# Recognition of a Kaistella protein by a minibinder

An exposed β-sheet surface poses a mixed chemical problem. A partner must replace the water around backbone groups, cover nonpolar side chains and accommodate nearby charges, all in one geometry. Here the surface belongs to a gliding motility-associated C-terminal domain-containing protein from Kaistella sp., and the partner is a 65-residue minibinder.

Target sequence: MDTQLSADTYTFKWFHEGRPQLNDKSSLSLALPGLYKVIVTDQFTGCSTEKEFSTVQSEIFINNVTTNQEYILVEASGTDHPFTYMVDNVIQQNPRFDSVPLGEISVFAINNKKCISQKIVKSISINNVISPNSDGINDFFELKNTVFKNSDFKINIVNRYGTSVHQSIVTDKFKWDGRDAVGRPLPTGTYWYSIYSAEKHKRYTGFILLKNY

Starting binder: NRQFSRFYLVDANGRQRLVPARTPPELIRLIRRYIRSLREAANGNPDEATERRIRSLRNLIRYLQ

This is the structural model for those sequences.
Amino acid sequence: MDTQLSADTYTFKWFHEGRPQLNDKSSLSLALPGLYKVIVTDQFTGCSTEKEFSTVQSEIFINNVTTNQEYILVEASGTDHPFTYMVDNVIQQNPRFDSVPLGEISVFAINNKKCISQKIVKSISINNVISPNSDGINDFFELKNTVFKNSDFKINIVNRYGTSVHQSIVTDKFKWDGRDAVGRPLPTGTYWYSIYSAEKHKRYTGFILLKNY
Amino acid sequence: NRQFSRFYLVDANGRQRLVPARTPPELIRLIRRYIRSLREAANGNPDEATERRIRSLRNLIRYLQ
Repeated sequence: MDTQLSADTYTFKWFHEGRPQLNDKSSLSLALPGLYKVIVTDQFTGCSTEKEFSTVQSEIFINNVTTNQEYILVEASGTDHPFTYMVDNVIQQNPRFDSVPLGEISVFAINNKKCISQKIVKSISINNVISPNSDGINDFFELKNTVFKNSDFKINIVNRYGTSVHQSIVTDKFKWDGRDAVGRPLPTGTYWYSIYSAEKHKRYTGFILLKNY
Repeated sequence: NRQFSRFYLVDANGRQRLVPARTPPELIRLIRRYIRSLREAANGNPDEATERRIRSLRNLIRYLQ
């Protein structure tokens, strides 16, 4: 904001949200949104005038990123639509990404004025088809991602009725062989997992296709 | 009313920081500075996760240009 008045003739007091600024120049760089005021005083007469103006904040925030085996969903709020999203090297206006990269992923949300919000998430890729028959192929549902190191992640696996068939703490060496808590093979079918950390406010969900004889 | 653009970048500790850039060229300069800091923290030999983050930031620069 430039008053276009000479500092040889006038003095300036700038305010932002009622707080005086250290700037005493004829112009102020408006770095923050909100209400600005300048008091301009004629040095020779002592007469003062005020001007108030406000700035509109352009902003975007990623509120949440949902990740699972099938998609990444970016939830953002802000001003200046439409929003553009970037996950890894894929850029699109659809907030849903159907290609889920492994590991640590940079997620960006960008508004129409090029304001940017970034969030880093850890995506896990899980082999979700298991046939525990000791042939060395798909014998375990495994979690190998280092995201689970030094964390409070817990897993709950449920059947199609929502009944829990397995609960444990998750490490980066976790394995499940499709057995219940007493070691009995569970029936062939679809099971659902939820991996949750209260400390990190992170949840991973998906399904397991179990072939058990 | 004058419109402000606000930019948020994640620092090396994973915290979002407000970056006061008013134009895309200013933002691009700040992103390039951030990329340099990531490489310096890795002594010029970043691991795979850091290289992936750098590639994403370079892709973001291309989009902003």

All structures and outcomes here are computed predictions, not laboratory measurements. Each mutant changes the binder and is compared with the baseline, the best design so far.

1. With N1Q, predicted affinity matches the baseline, which is retained. In the binder's opening loop, N1 grazes target S54, while Q1 finds no lasting partner. Neither amide appears to contribute much.

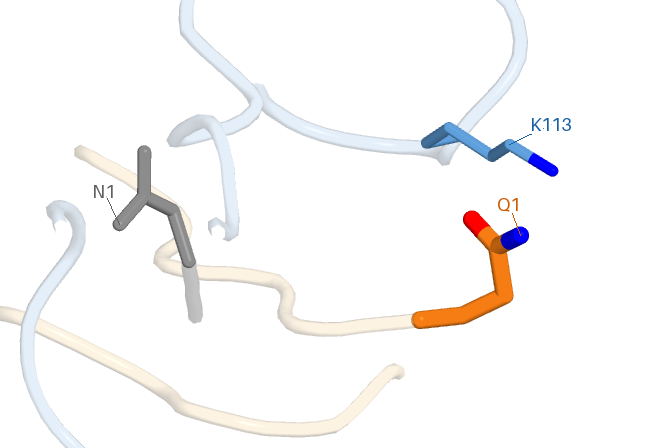
N1Q near target K113, with the old binder laid onto the new pose; the old side chain is gray, the new one orange and target residues blue. Here and below, any dashes link polar atoms that lie close in one sampled model; the text counts only contacts that most of the models share.

2. The S56W mutant is predicted to bind more weakly and is set aside. In helix 2, serine lightly touches target M86, D88, S106 and F108. The mutant cannot be placed reliably, perhaps because an indole ring is too large for this space.

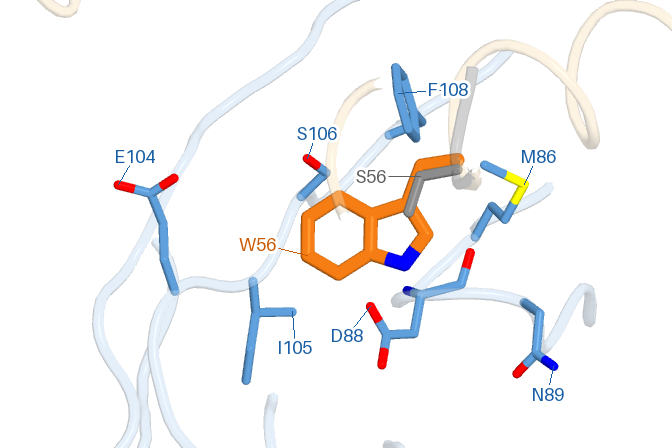
S56W laid onto the earlier pose, near target M86, D88, S106 and F108.

3. N59H is expected to leave the binder just as able to bind, so N59 stays. Histidine at this helix 2 position still lies against target M86 and N89 but loses the hydrogen bond to the N89 backbone. A new bond from binder S56 to the target D88 backbone may compensate.

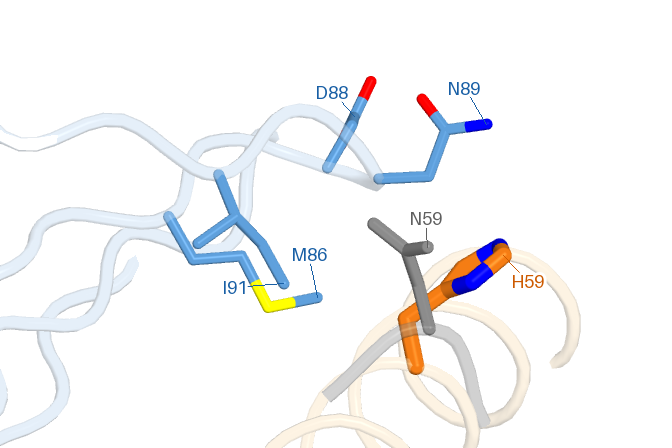
N59H with target M86, D88, N89 and I91.

4. Relative to the baseline, V10L makes the modelled interaction neither stronger nor weaker. In strand 1, leucine keeps valine's contact with target I120 but loses the packing and hydrogen bond to Q118. Binder R52 meanwhile gains packing against target D88. Valine is kept.

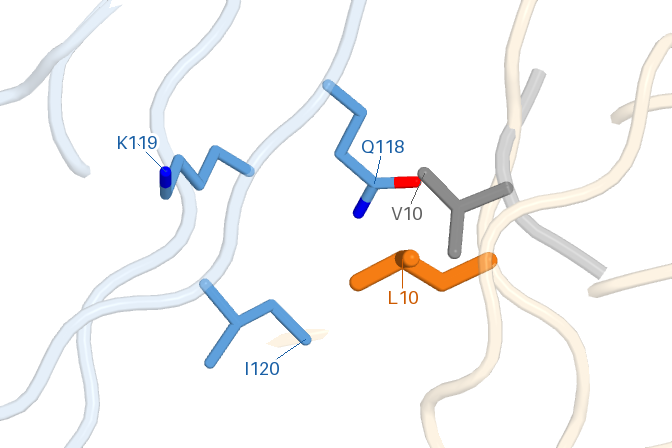
V10L with target Q118, K119 and I120.

5. The N59Y mutant is computed to bind about as strongly and is not adopted. Like histidine, tyrosine rests on target M86 and N89 without asparagine's hydrogen bond, suggesting that this bond is dispensable.

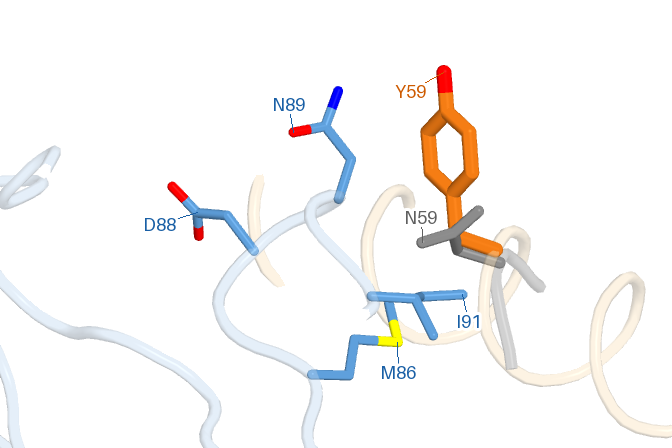
N59Y with target M86, D88, N89 and I91.

6. With R6M, predicted affinity is level with the baseline, which stands. This strand 1 residue gives up contact with target Q57 and gains a backbone hydrogen bond to I116, an interaction that needs no charged side chain.

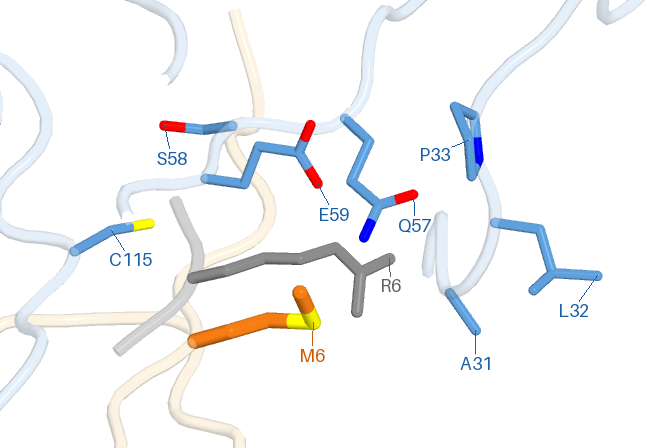
R6M with target Q57, S58, E59 and C115.

7. All told, the F7A mutant is predicted to bind far more strongly and becomes the baseline. Both side chains contact target I116 from strand 1. With alanine, however, binder Y8 gains a backbone hydrogen bond to target Q118, while binder R53 loses its salt bridge to target E104. Removing the ring plausibly lets the binder and target strands pair more fully.

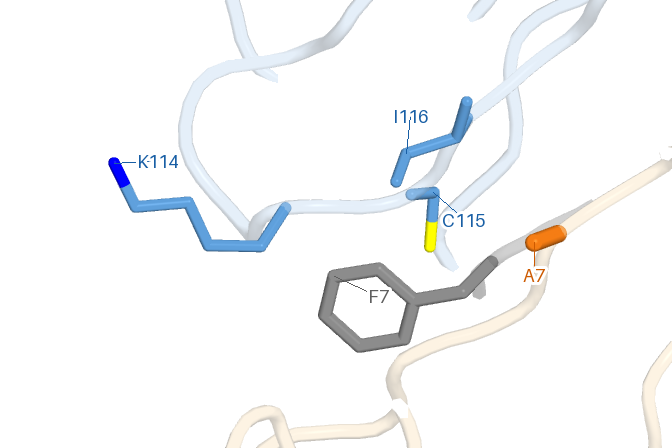
F7A with target K114, C115 and I116.

8. L9K is expected to leave the binder far less able to bind and is dropped. Leucine in strand 1 lies against target Q118, whereas lysine meets T55 and V56 in a shifted pose. Backbone bonds to target I116 and Q118 give way to bonds with V56. The original pairing may depend on a nonpolar side chain here.

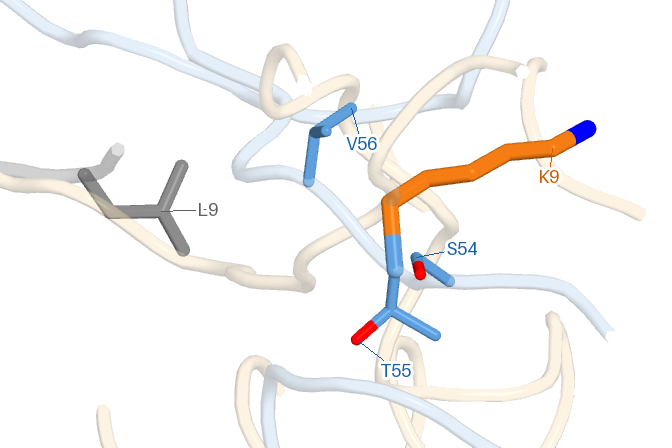
L9K near target S54, T55 and V56, with the old binder laid onto the new pose.

9. Against the baseline, R6S leaves the modelled interaction about as strong, and arginine stays. Serine loses the packing against target Q57 but preserves the backbone bond to I116, which may be the more important contact.

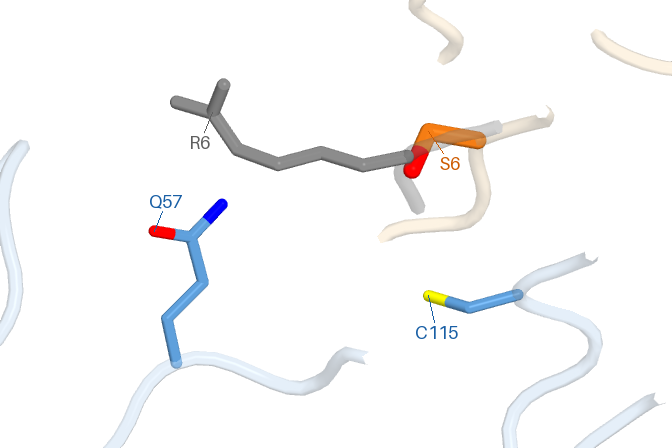
R6S with target Q57 and C115.

10. The L9N mutant is computed to bind far less strongly and is discarded. Where leucine contacts target Q118, asparagine yields no dependable pose. Both polar replacements fare badly, suggesting that leucine's hydrophobic bulk helps hold strand 1 in position.

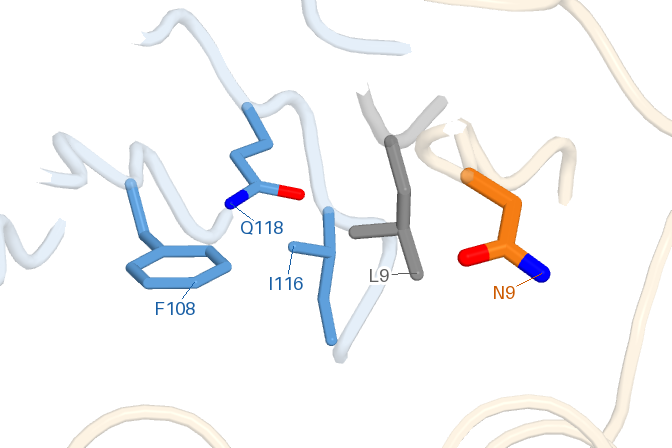
L9N with target F108, I116 and Q118.

11. With Y8M, predicted affinity is essentially unchanged, so tyrosine remains. Methionine keeps the strand 1 backbone bonds to target I116 and Q118 and adds contact with S117. The main chain seems to matter more here than the aromatic ring.

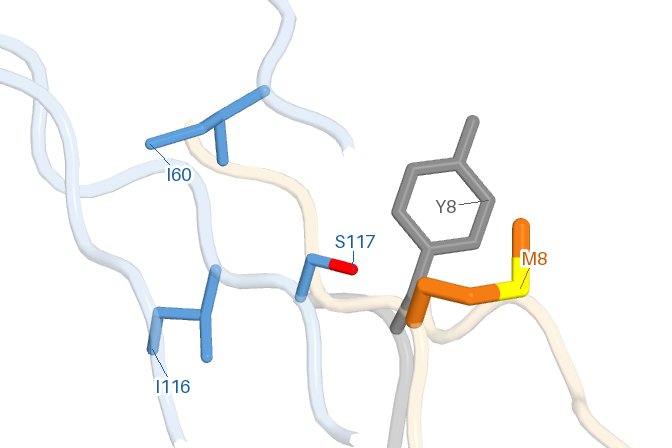
Y8M with target I60, I116 and S117.

12. The R52Y mutant is predicted to bind far more weakly and is not kept. From helix 2, arginine forms a salt bridge with target D88, hydrogen-bonds to the L102 and E104 backbone and touches I105. Tyrosine gives no reliable placement, presumably because a neutral phenol cannot replace the guanidinium group's charge and spread of donors.

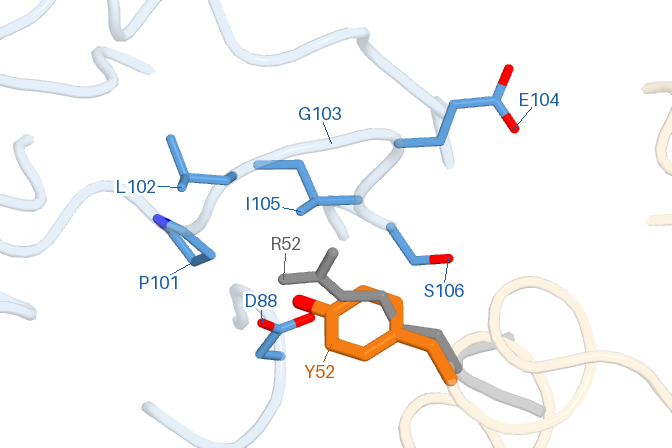
R52Y laid onto the earlier pose, near target D88, L102, E104 and I105.

13. P24I is expected to leave the binder better able to bind and joins F7A in the baseline. Both residues meet target K114 from helix 1. Binder Y63 replaces N59 against target M86 and loses its hydrogen bond to target T84, while binder L27 leaves target I116. Isoleucine may better cover the lysine's hydrocarbon stem, but the contacts do not settle the cause.

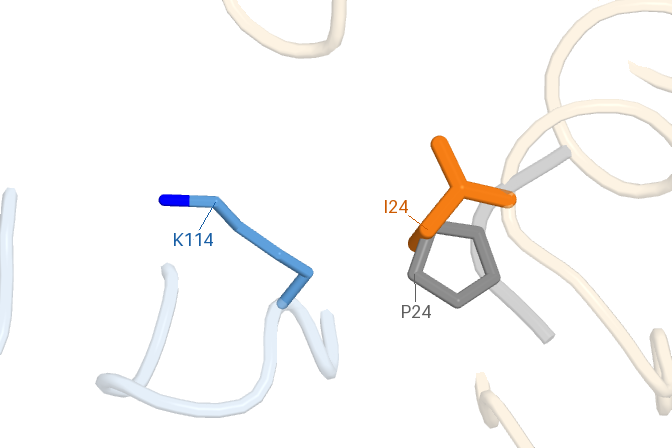
P24I with target K114.

14. Relative to the baseline, R6L makes the modelled interaction weaker, so arginine is retained. Leucine loses contact with target Q57 and keeps the backbone bond to I116. Methionine and serine show the same contacts without penalty on earlier baselines, so these contacts leave the decline unexplained.

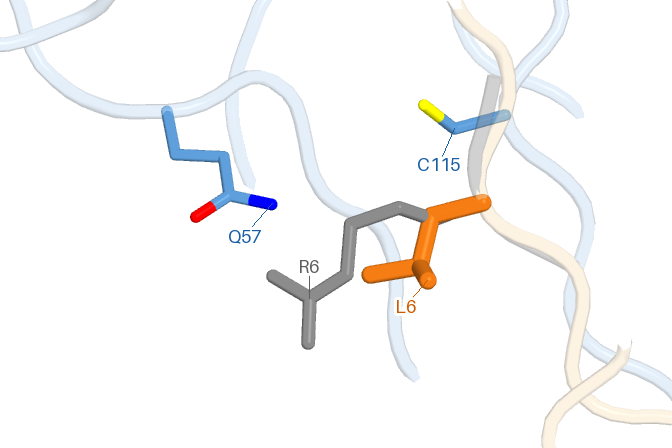
R6L near target Q57 and C115, with the old binder laid onto the new pose.

15. The A7W mutant is computed to bind far less strongly, and alanine stays. Tryptophan presses on target I116, which alanine only brushes in this baseline, yet binder V10 loses its backbone hydrogen bond to target Q118. As with phenylalanine, a large ring seems to hinder strand pairing.

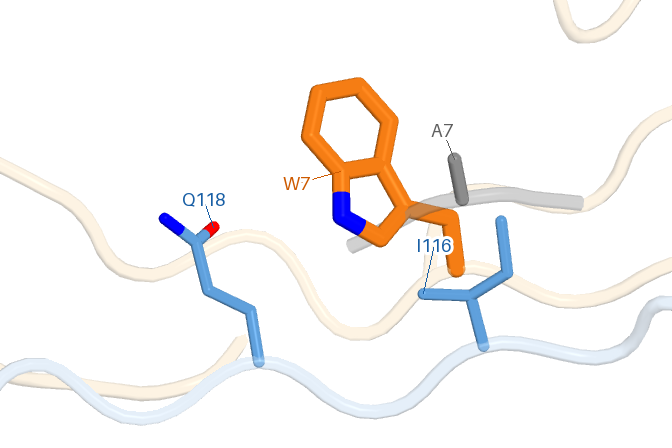
A7W with target I116 and Q118.

16. With S5Y, predicted affinity rises, and the change is carried forward. Serine in strand 1 has no persistent partner on the target, whereas tyrosine lies against target K113 and K114. An aromatic ring suits the long methylene chains of lysine, and this added packing probably explains the gain.

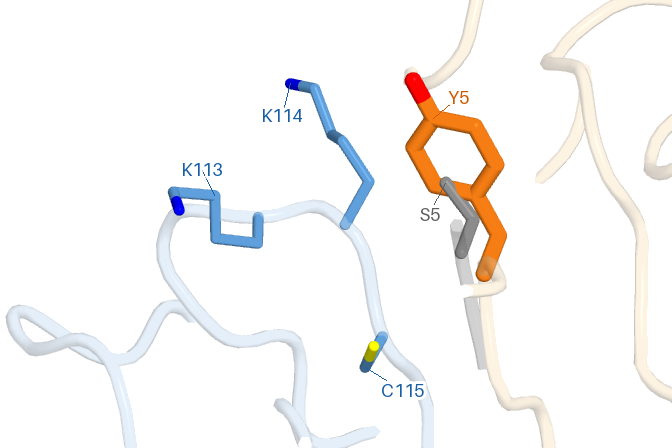
S5Y with target K113, K114 and C115.

17. Overall, the Q3V mutant is predicted to bind no differently, and the baseline holds. Glutamine in the opening loop skims target S58 and K113, while valine settles against target A31 with no evident benefit.

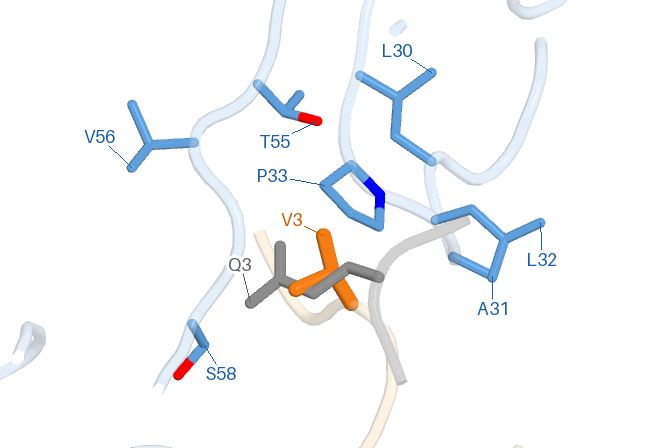
Q3V near target A31, L32 and S58, with the old binder laid onto the new pose.

18. Q3Y is expected to leave the binder equally able to bind and is not adopted. Tyrosine replaces glutamine's glancing contacts with nothing stable, although binder F4 gains contact with target A31, and binder L60 with target M86. Position 3 appears peripheral.

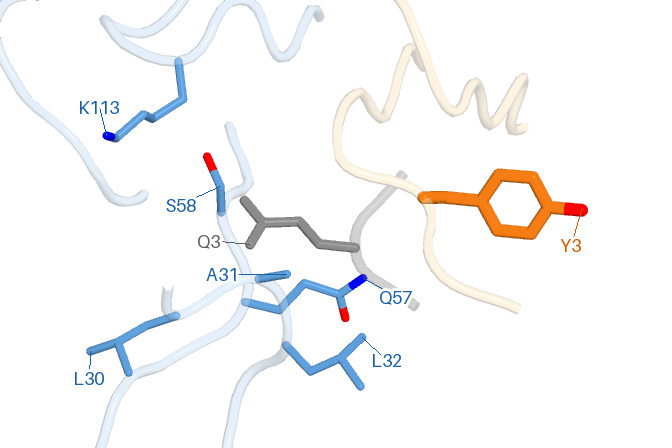
Q3Y with target A31, S58 and K113.

The best design overall is S5Y/F7A/P24I, which has a confidently modelled interface and is predicted to bind far better than the starting binder.

Final sequence: NRQFYRAYLVDANGRQRLVPARTIPELIRLIRRYIRSLREAANGNPDEATERRIRSLRNLIRYLQ

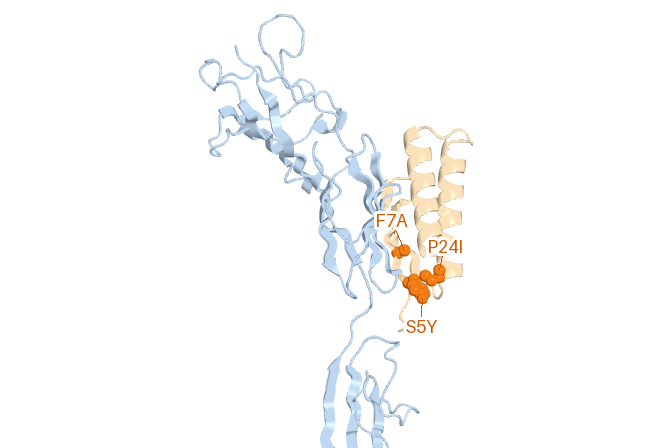
The whole final complex, with the target pale blue, the binder pale orange and the side chains of S5Y/F7A/P24I as orange spheres.

The predictions favor a binder whose first strand hydrogen-bonds to target I116 and Q118 through the backbone at positions 6, 8 and 10. That pairing does best with a small residue at binder position 7 and nonpolar leucine at 9. Beside it, the favored side chains are aromatic at 5, against target K113 and K114, and branched aliphatic at 24, against K114.

On helix 2, the predictions favor arginine at 52 for target D88 and the nearby backbone, and a small residue at 56. Binder L57, L60, Y63 and L64 cover the nonpolar patch of target M86, I91, F108, I110 and I116, though no mutant tests them. Binder positions 1, 3, 8, 10 and 59 tolerate the changes tried. The changes predicted to cost affinity, and so best avoided, are large rings at 7 or 56, polar residues at 9, tyrosine at 52 and leucine at 6.